# Antibody replacements against a Streptomyces winged helix-turn-helix regulator

The target was a winged helix-turn-helix transcriptional regulator from Streptomyces, possibly a single domain of it. The site spanned several helices and their neighbouring strands and loops, mixing hydrophobic patches with polar and charged residues.

Target sequence: MIGRRWTGSVVQAAGQGARRFSEYRAMIEGISDRLLSQRLKELEAAGLIDRAVVPSTPVQILYQLTPDGQALVDALLPLAQWSQRRSGYRGGSRLPAA

Starting antibody Fv: VH: QVQLQESGPGLVKPSETLSLTCTVSGFPLSIFQVHWVRQAPGKGLEWLGVINKFLPPEYNTPFTSRLTISVDTSKNQFSLKLSSVTAADTAVYYCARGISFFSDHWGQGTLVTVSS VL: EIVLTQSPDFQSVTPKEKVTITCRASQSANAFLHWYQQKPDQSPKLLIKHANELASGIPSRFSGSGSGTDFTLTINSLEAEDAATYYCQQDFHLPWTFGQGTKLEIK

Co-folded model of the target and the binder:
Amino acid sequence: MIGRRWTGSVVQAAGQGARRFSEYRAMIEGISDRLLSQRLKELEAAGLIDRAVVPSTPVQILYQLTPDGQALVDALLPLAQWSQRRSGYRGGSRLPAA
Amino acid sequence: QVQLQESGPGLVKPSETLSLTCTVSGFPLSIFQVHWVRQAPGKGLEWLGVINKFLPPEYNTPFTSRLTISVDTSKNQFSLKLSSVTAADTAVYYCARGISFFSDHWGQGTLVTVSS
Amino acid sequence: EIVLTQSPDFQSVTPKEKVTITCRASQSANAFLHWYQQKPDQSPKLLIKHANELASGIPSRFSGSGSGTDFTLTINSLEAEDAATYYCQQDFHLPWTFGQGTKLEIK
């Protein structure tokens, strides 16, 4: 599940405060609506994201981390920070040997 | 180590704009978000809004017309501007880090007094 | 908006006793209810996240329970250092909201 394309990005977006579908879409450029919807359903089925209906006008649908989803974000934090360092190092140079 | 530090003038005149800066270090802005919370003397905590690097800020409903929150990622700085202040805006203002929707690290806070 | 109402507003308590503070949400907050402790002239400190998960470094005498609309913070054996104001906070729906606070004093 987590190794699937875009799943890590959806989890990261949720960890950064994305809740509405449009927020996930805005934070994850290049993802199709169909694929985003599919990843959110998979994460909901895994108990990592809750889908909640907010009674308002118009009705709002929110996708936010469960406690288990937050634990996953915390567990992925070192990897996300490592990936951030590699992306920020890009400018046509190779990454240094570890 | 995670650090957040609020700064700005301690005194603001009524009808003017309150302007604060939160300088952060020890965490990547691409992963974490920053919240602004205030506390009037002797009163409870009041959430003002949140911002991250990727999305427009979200504001608490009473503040949508007066509050602007922004980020300058090159300086690791978040800014808060609250226009048309009154004595009711006298408070300690906090910035706080969130990885999700709760705040695990808080700045020390800065008192802003609105007085003529 | 989810309004959080804490009870009591104030409580004077004896050391070593069990203290219970409640937080009632105007609509379901699911499990997205957090507890903070604030001592005078200090920033808030996270105690409990997601209703019942103890935050890092918090003594085990603190515990949380509840879901939906009714939540409880419990201090099983009160210590003098626990004199503070306690706030519940929900992040199920924006805007974030805090309860009005519960001040605990030592008799």

All structures and binding outcomes were computed with a model, and none was measured. Numbering is sequential along each chain. Antibody residues are marked heavy or light, and all others belong to the target. Each candidate was made from the working design, the best so far, and its replacements were carried forward only if predicted affinity increased.

## The helical face and the neighbouring strand

Heavy L55I with heavy I99T decreased predicted affinity. Heavy L55 had rested against target E23 and M27, and heavy I99 against V73 and L77. Altered branching and a smaller, more polar side chain may have fitted these surfaces less well, but the candidate could not be placed reliably.

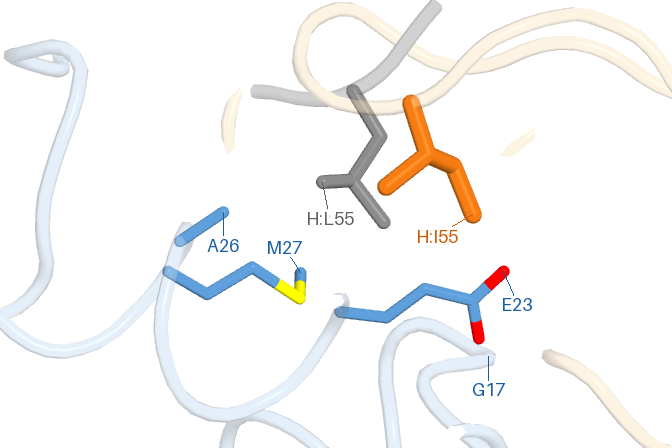
Heavy L55I beside target E23, A26 and M27, with the old side chain gray, the new one orange and target residues blue. Throughout, dashed lines are the polar contacts of just the one model drawn; some don't hold up in repeat predictions, and the text doesn't count them.

Pairing heavy L55N with light H50L also lowered predicted affinity. No dependable pose emerged. Asparagine plausibly offered target M27 less hydrophobic surface, while leucine removed a polar ring that had lain against Q70.

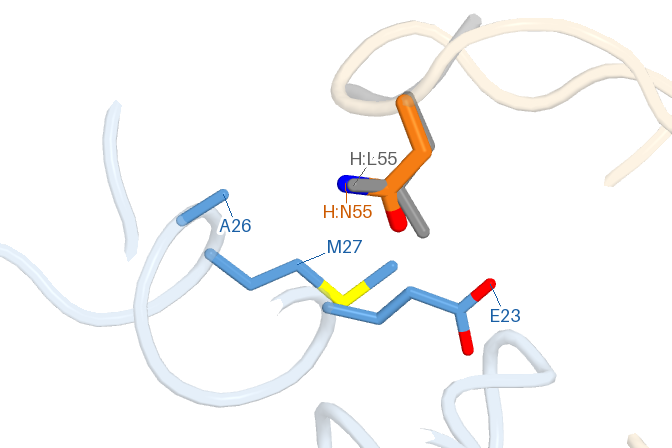
Heavy L55N near target E23, A26 and M27.

With heavy I31P and light D91I, predicted affinity fell. Heavy I31 had covered target A80 and Q81, whereas light D91 had only grazed Q64. Proline might have distorted its loop, though the new binding geometry was uncertain.

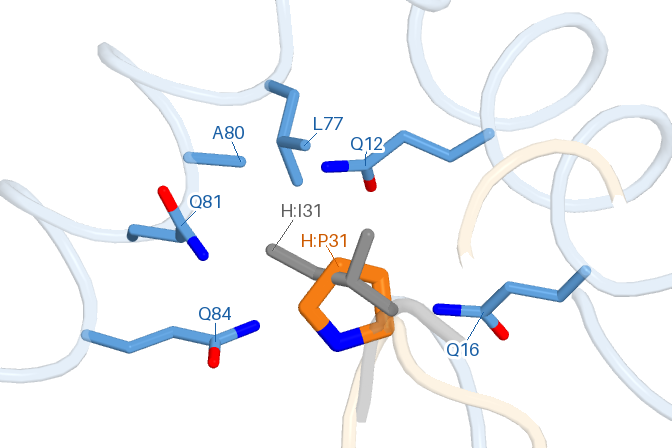
Heavy I31P with target L77, A80 and Q81.

Heavy L55V plus light F92L produced a large decrease in predicted affinity. Light F92 had hydrogen-bonded to target Q64 through its backbone, and the candidate's contacts were unresolved. Valine may have been too short to reach E23 and M27 as leucine had.

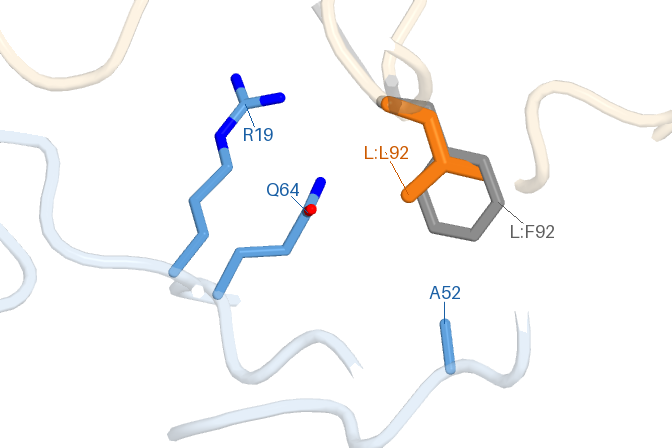
Light F92L, laid onto the earlier design's pose, near target R19, A52 and Q64.

Heavy F101V and light F32Y left predicted affinity about unchanged. Heavy V101 gave up the ring's contact with target G17 and merely brushed Q70. Light Y32 shifted from T66 and P67 to Q64 and L65, hydrogen-bonding to the L65 backbone. That gain may have offset the lost packing.

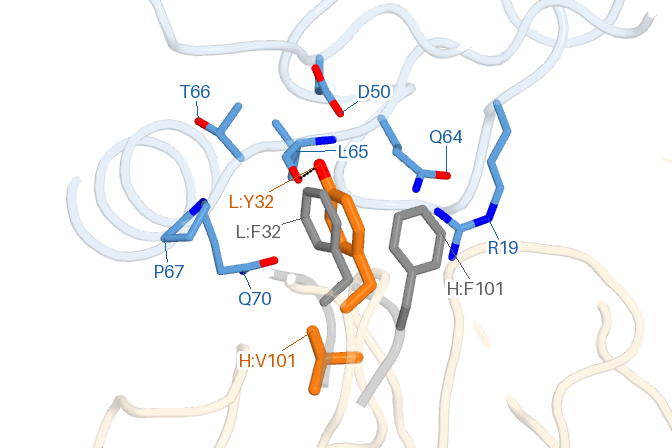
Light F32Y and heavy F101V among target Q64, L65, T66, P67 and Q70.

For heavy P28N with light F92Q, predicted affinity dropped sharply. Heavy P28 had scarcely reached target Q81, and without a trustworthy pose the cause stayed unclear. Both candidates lacking light F92 fared very poorly, suggesting that its ring helped position the loop beside Q64.

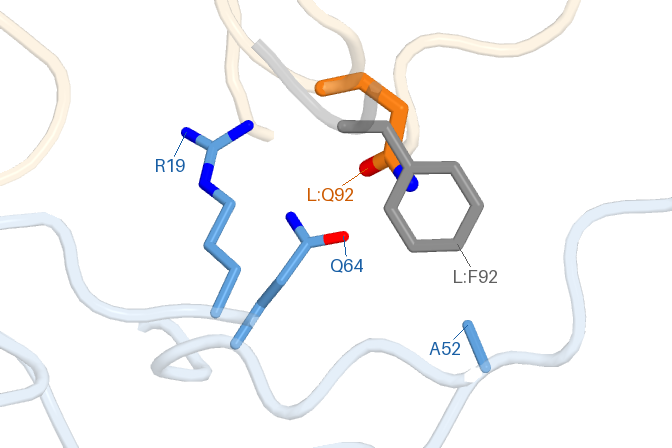
Light F92Q beside target R19, A52 and Q64.

Heavy I31L with light F32Y increased predicted affinity, and this candidate became the working design. Heavy L31 retained target A80 and Q81 and also reached Q12. Light Y32, with its added hydroxyl, hydrogen-bonded to D50 and the L65 backbone. Together these gains apparently outweighed losing the light F92 bond to Q64.

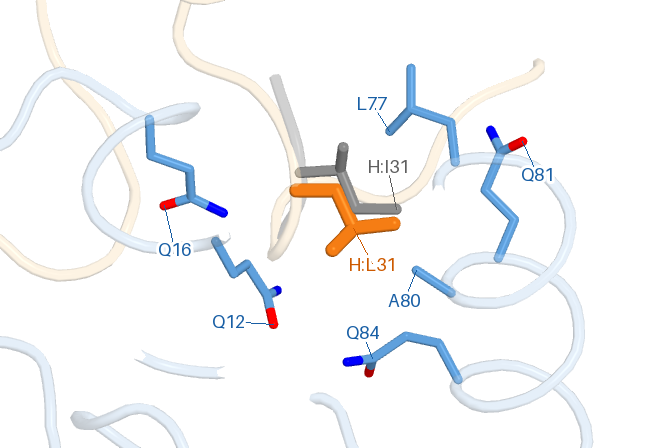
Heavy I31L among target Q12, A80 and Q81.

## The CDR3 loops around target D74 and R19

Adding heavy I99R and light L94Y raised predicted affinity, and both were kept. Heavy R99 traded hydrophobic contact with target V73 and L77 for a salt bridge to D74, plausibly a favourable charge match. Light Y94, like the leucine, only skimmed R19. Backbone hydrogen bonds formed from heavy S100 to R19 and light F92 to Q64. Meanwhile, light K49 lost its D74 bridge, heavy L31 left Q12, and heavy F102 left Q70.

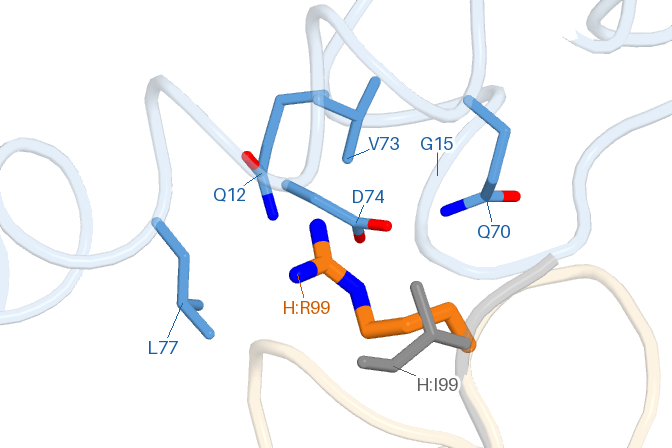
Heavy I99R near target V73, D74 and L77.

The candidate with heavy Q33I and heavy R99T showed decreased predicted affinity. Heavy I33 still lay against target Q16, but heavy T99 exchanged the D74 salt bridge for a hydrogen bond to Q70, and heavy L31 lost contact with Q84. A short neutral side chain seemed a poor substitute for arginine.

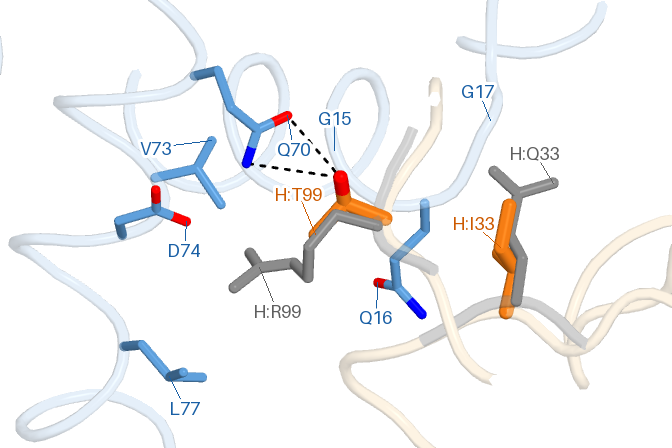
Heavy R99T and heavy Q33I with target Q16, Q70 and D74.

After heavy F101S and light D91T, predicted affinity rose, and both entered the working design. Heavy F101 had by then been contacting target R19, Q64 and L65, whereas serine made no lasting contact. Light T91 preserved a backbone hydrogen bond to R19, and heavy F102 regained Q70. Removing bulk may have let the loops settle, but the contacts did not clearly explain the gain.

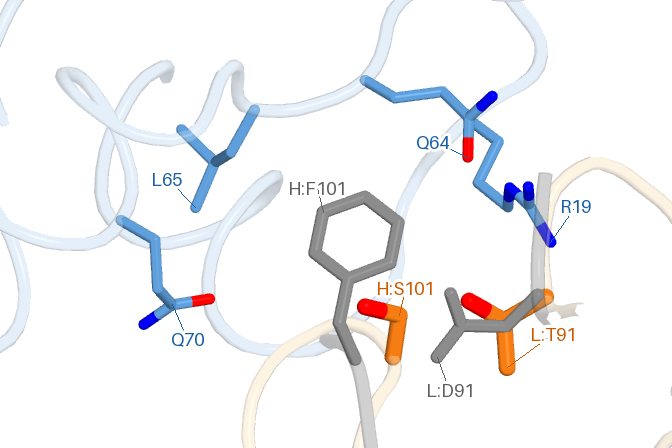
Heavy F101S and light D91T near target R19, Q64, L65 and Q70.

## The heavy chain around target M27 and G15

Heavy F32H combined with heavy F54V reduced predicted affinity. Heavy H32 stayed against target L77. Heavy F54 had spanned Q16, M27 and S93 through L95, of which valine kept only M27. The lost coverage or the more polar ring beside L77 could have been responsible, despite light Y32 regaining a hydrogen bond to D50.

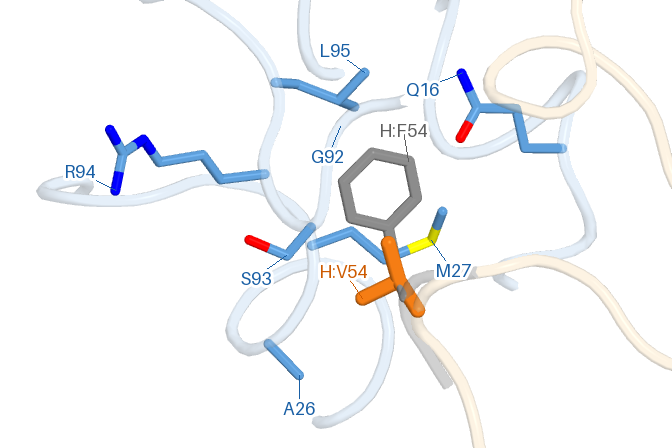
Heavy F54V among target Q16, M27, S93, R94 and L95.

With heavy K53T and heavy F54K, predicted affinity held roughly steady. Heavy K54 likewise kept only target M27. Heavy T53, however, hydrogen-bonded to Q16, where the original lysine had only brushed Y89 through G92. That bond may have compensated for the missing ring.

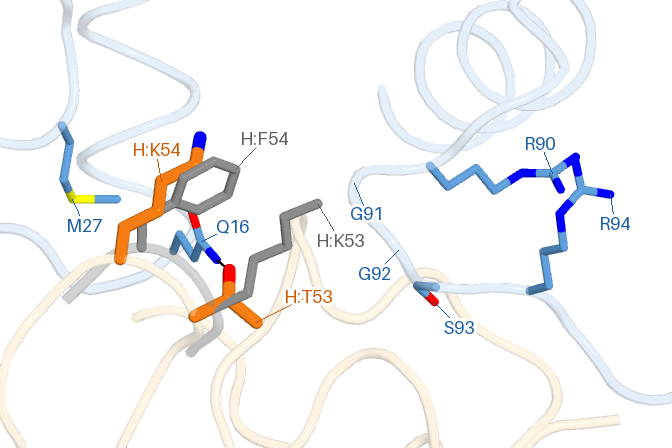
Heavy F54K and heavy K53T beside target Q16, M27 and G92.

Heavy R99S plus heavy S100T brought a decrease in predicted affinity. Heavy R99 sat only loosely against target D74 and its surroundings in this working design, and serine just grazed Q70. Heavy T100 kept the Q70 hydrogen bond and made a backbone bond to R19, but lost the backbone pairing with G15. Lost charge or added branching may have unsettled the loop.

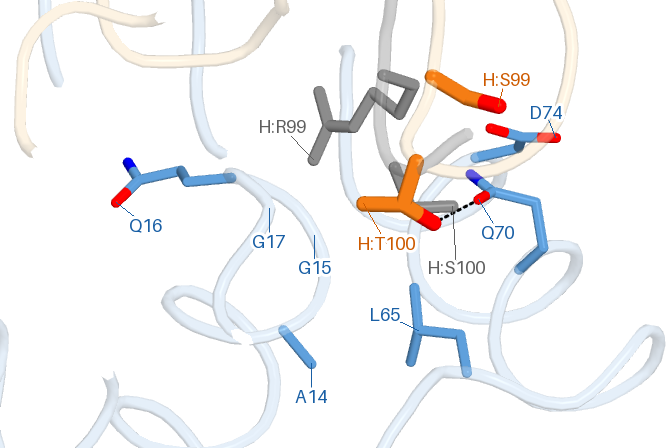
Heavy S100T and heavy R99S near target G15, Q70 and D74.

Heavy S100G and light Y94V lowered predicted affinity. Glycine preserved the backbone pairing with target G15 but lost the packing there and the hydrogen bond to Q70, suggesting a role for serine's hydroxyl. Light V94 remained marginal at R19. Salt bridges gained from heavy E58 to R19 and light K49 to D74 evidently did not compensate.

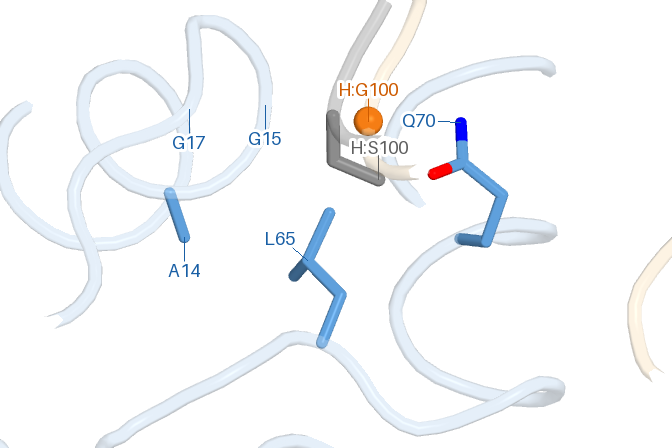
Heavy S100G with target G15 and Q70.

## The CDR1 loops near target D50 and Q81

Light N30R with light W96F gave an increase in predicted affinity, and both were carried forward. Where asparagine had hardly reached target D50, light R30 formed a salt bridge and lay against A52. Light F96 settled onto R19, which tryptophan had only skimmed. Light Y94 also closed on R19, and light Y32 bonded to D50. A longer, positive side chain and a smaller ring may each have improved the fit.

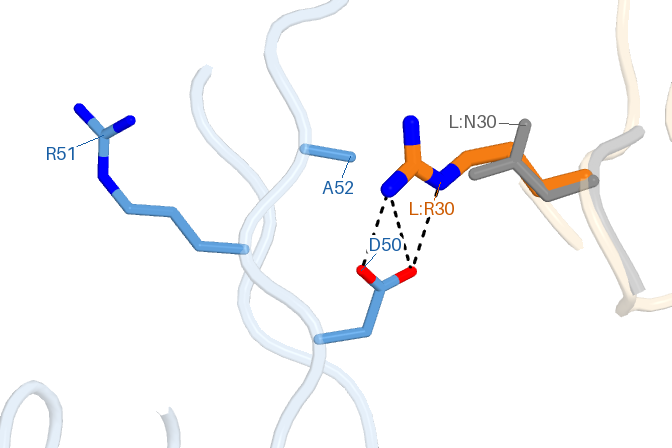
Light N30R beside target D50, R51 and A52.

For heavy L31T with light H50W, predicted affinity declined. Heavy T31 lost leucine's packing against target Q12, A80 and Q81, along with its backbone bond to Q12. Light W50 retained histidine's contacts with P67 and Q70, so the smaller, polar threonine seemed the likelier cause.

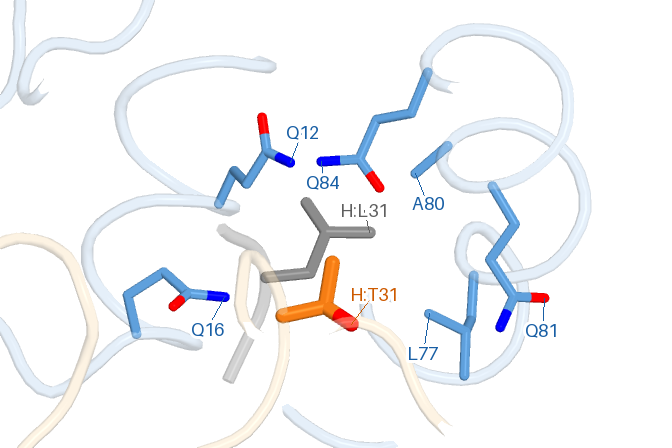
Heavy L31T among target Q12, A80 and Q81.

Heavy L29K and heavy N52D decreased predicted affinity greatly. Heavy K29 reached target Q81, whereas leucine had made no stable contact, and heavy D52 lost asparagine's hydrogen bond to the Q16 backbone. Heavy S30 lost its bonds to Q16 and Q84, while heavy L31 traded A80 for Q16. The replaced leucine may have supported the loop from within, and aspartate lacked asparagine's side-chain hydrogen-bond donor.

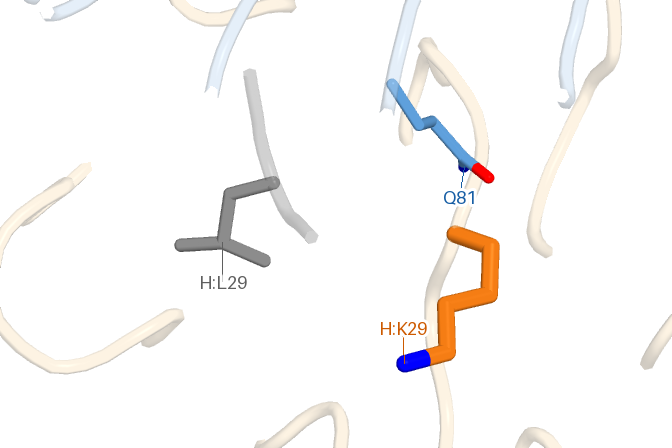
Heavy L29K near target Q81, with the old binder laid onto the new pose.

## The whole interface

The best design carried heavy I31L, I99R and F101S with light N30R, F32Y, D91T, L94Y and W96F. Its predicted affinity was far higher than the start's, and its interface was modelled with confidence.

Final sequence: VH: QVQLQESGPGLVKPSETLSLTCTVSGFPLSLFQVHWVRQAPGKGLEWLGVINKFLPPEYNTPFTSRLTISVDTSKNQFSLKLSSVTAADTAVYYCARGRSSFSDHWGQGTLVTVSS VL: EIVLTQSPDFQSVTPKEKVTITCRASQSARAYLHWYQQKPDQSPKLLIKHANELASGIPSRFSGSGSGTDFTLTINSLEAEDAATYYCQQTFHYPFTFGQGTKLEIK

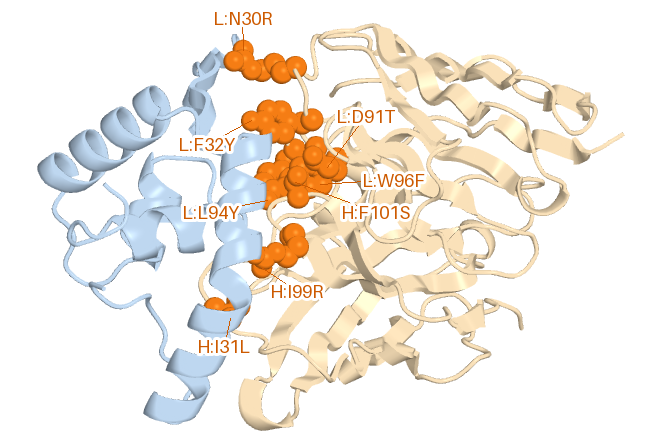
The final complex, with the target pale blue, the binder pale orange and side chains differing from the start as orange spheres.

Because replacements came in pairs, preferences at single positions remained inferences. On the heavy chain, the predictions favored hydrophobic side chains against the helices: heavy L31 at target A80 and Q81, heavy F32 at L77, and heavy L55 at M27. Heavy F54 gave broad coverage but was replaceable by lysine alongside heavy K53T. Small polar residues suited the hydrogen-bonding sites, with heavy S30 and N52 at target Q16 and heavy S100 at G15 and Q70. Heavy position 101 needed no ring.

The predictions also favored arginines opposite the target's aspartates, heavy R99 at D74 and light R30 at D50. Aromatic residues at light 32, 92, 94 and 96 suited the strands and target R19, with light Y32 adding hydrogen bonds. Changes to avoid were proline or threonine at heavy 31, short polar residues at heavy 99, new charges at heavy 29 and 52 together, and replacements of heavy L55, heavy S100 or light F92.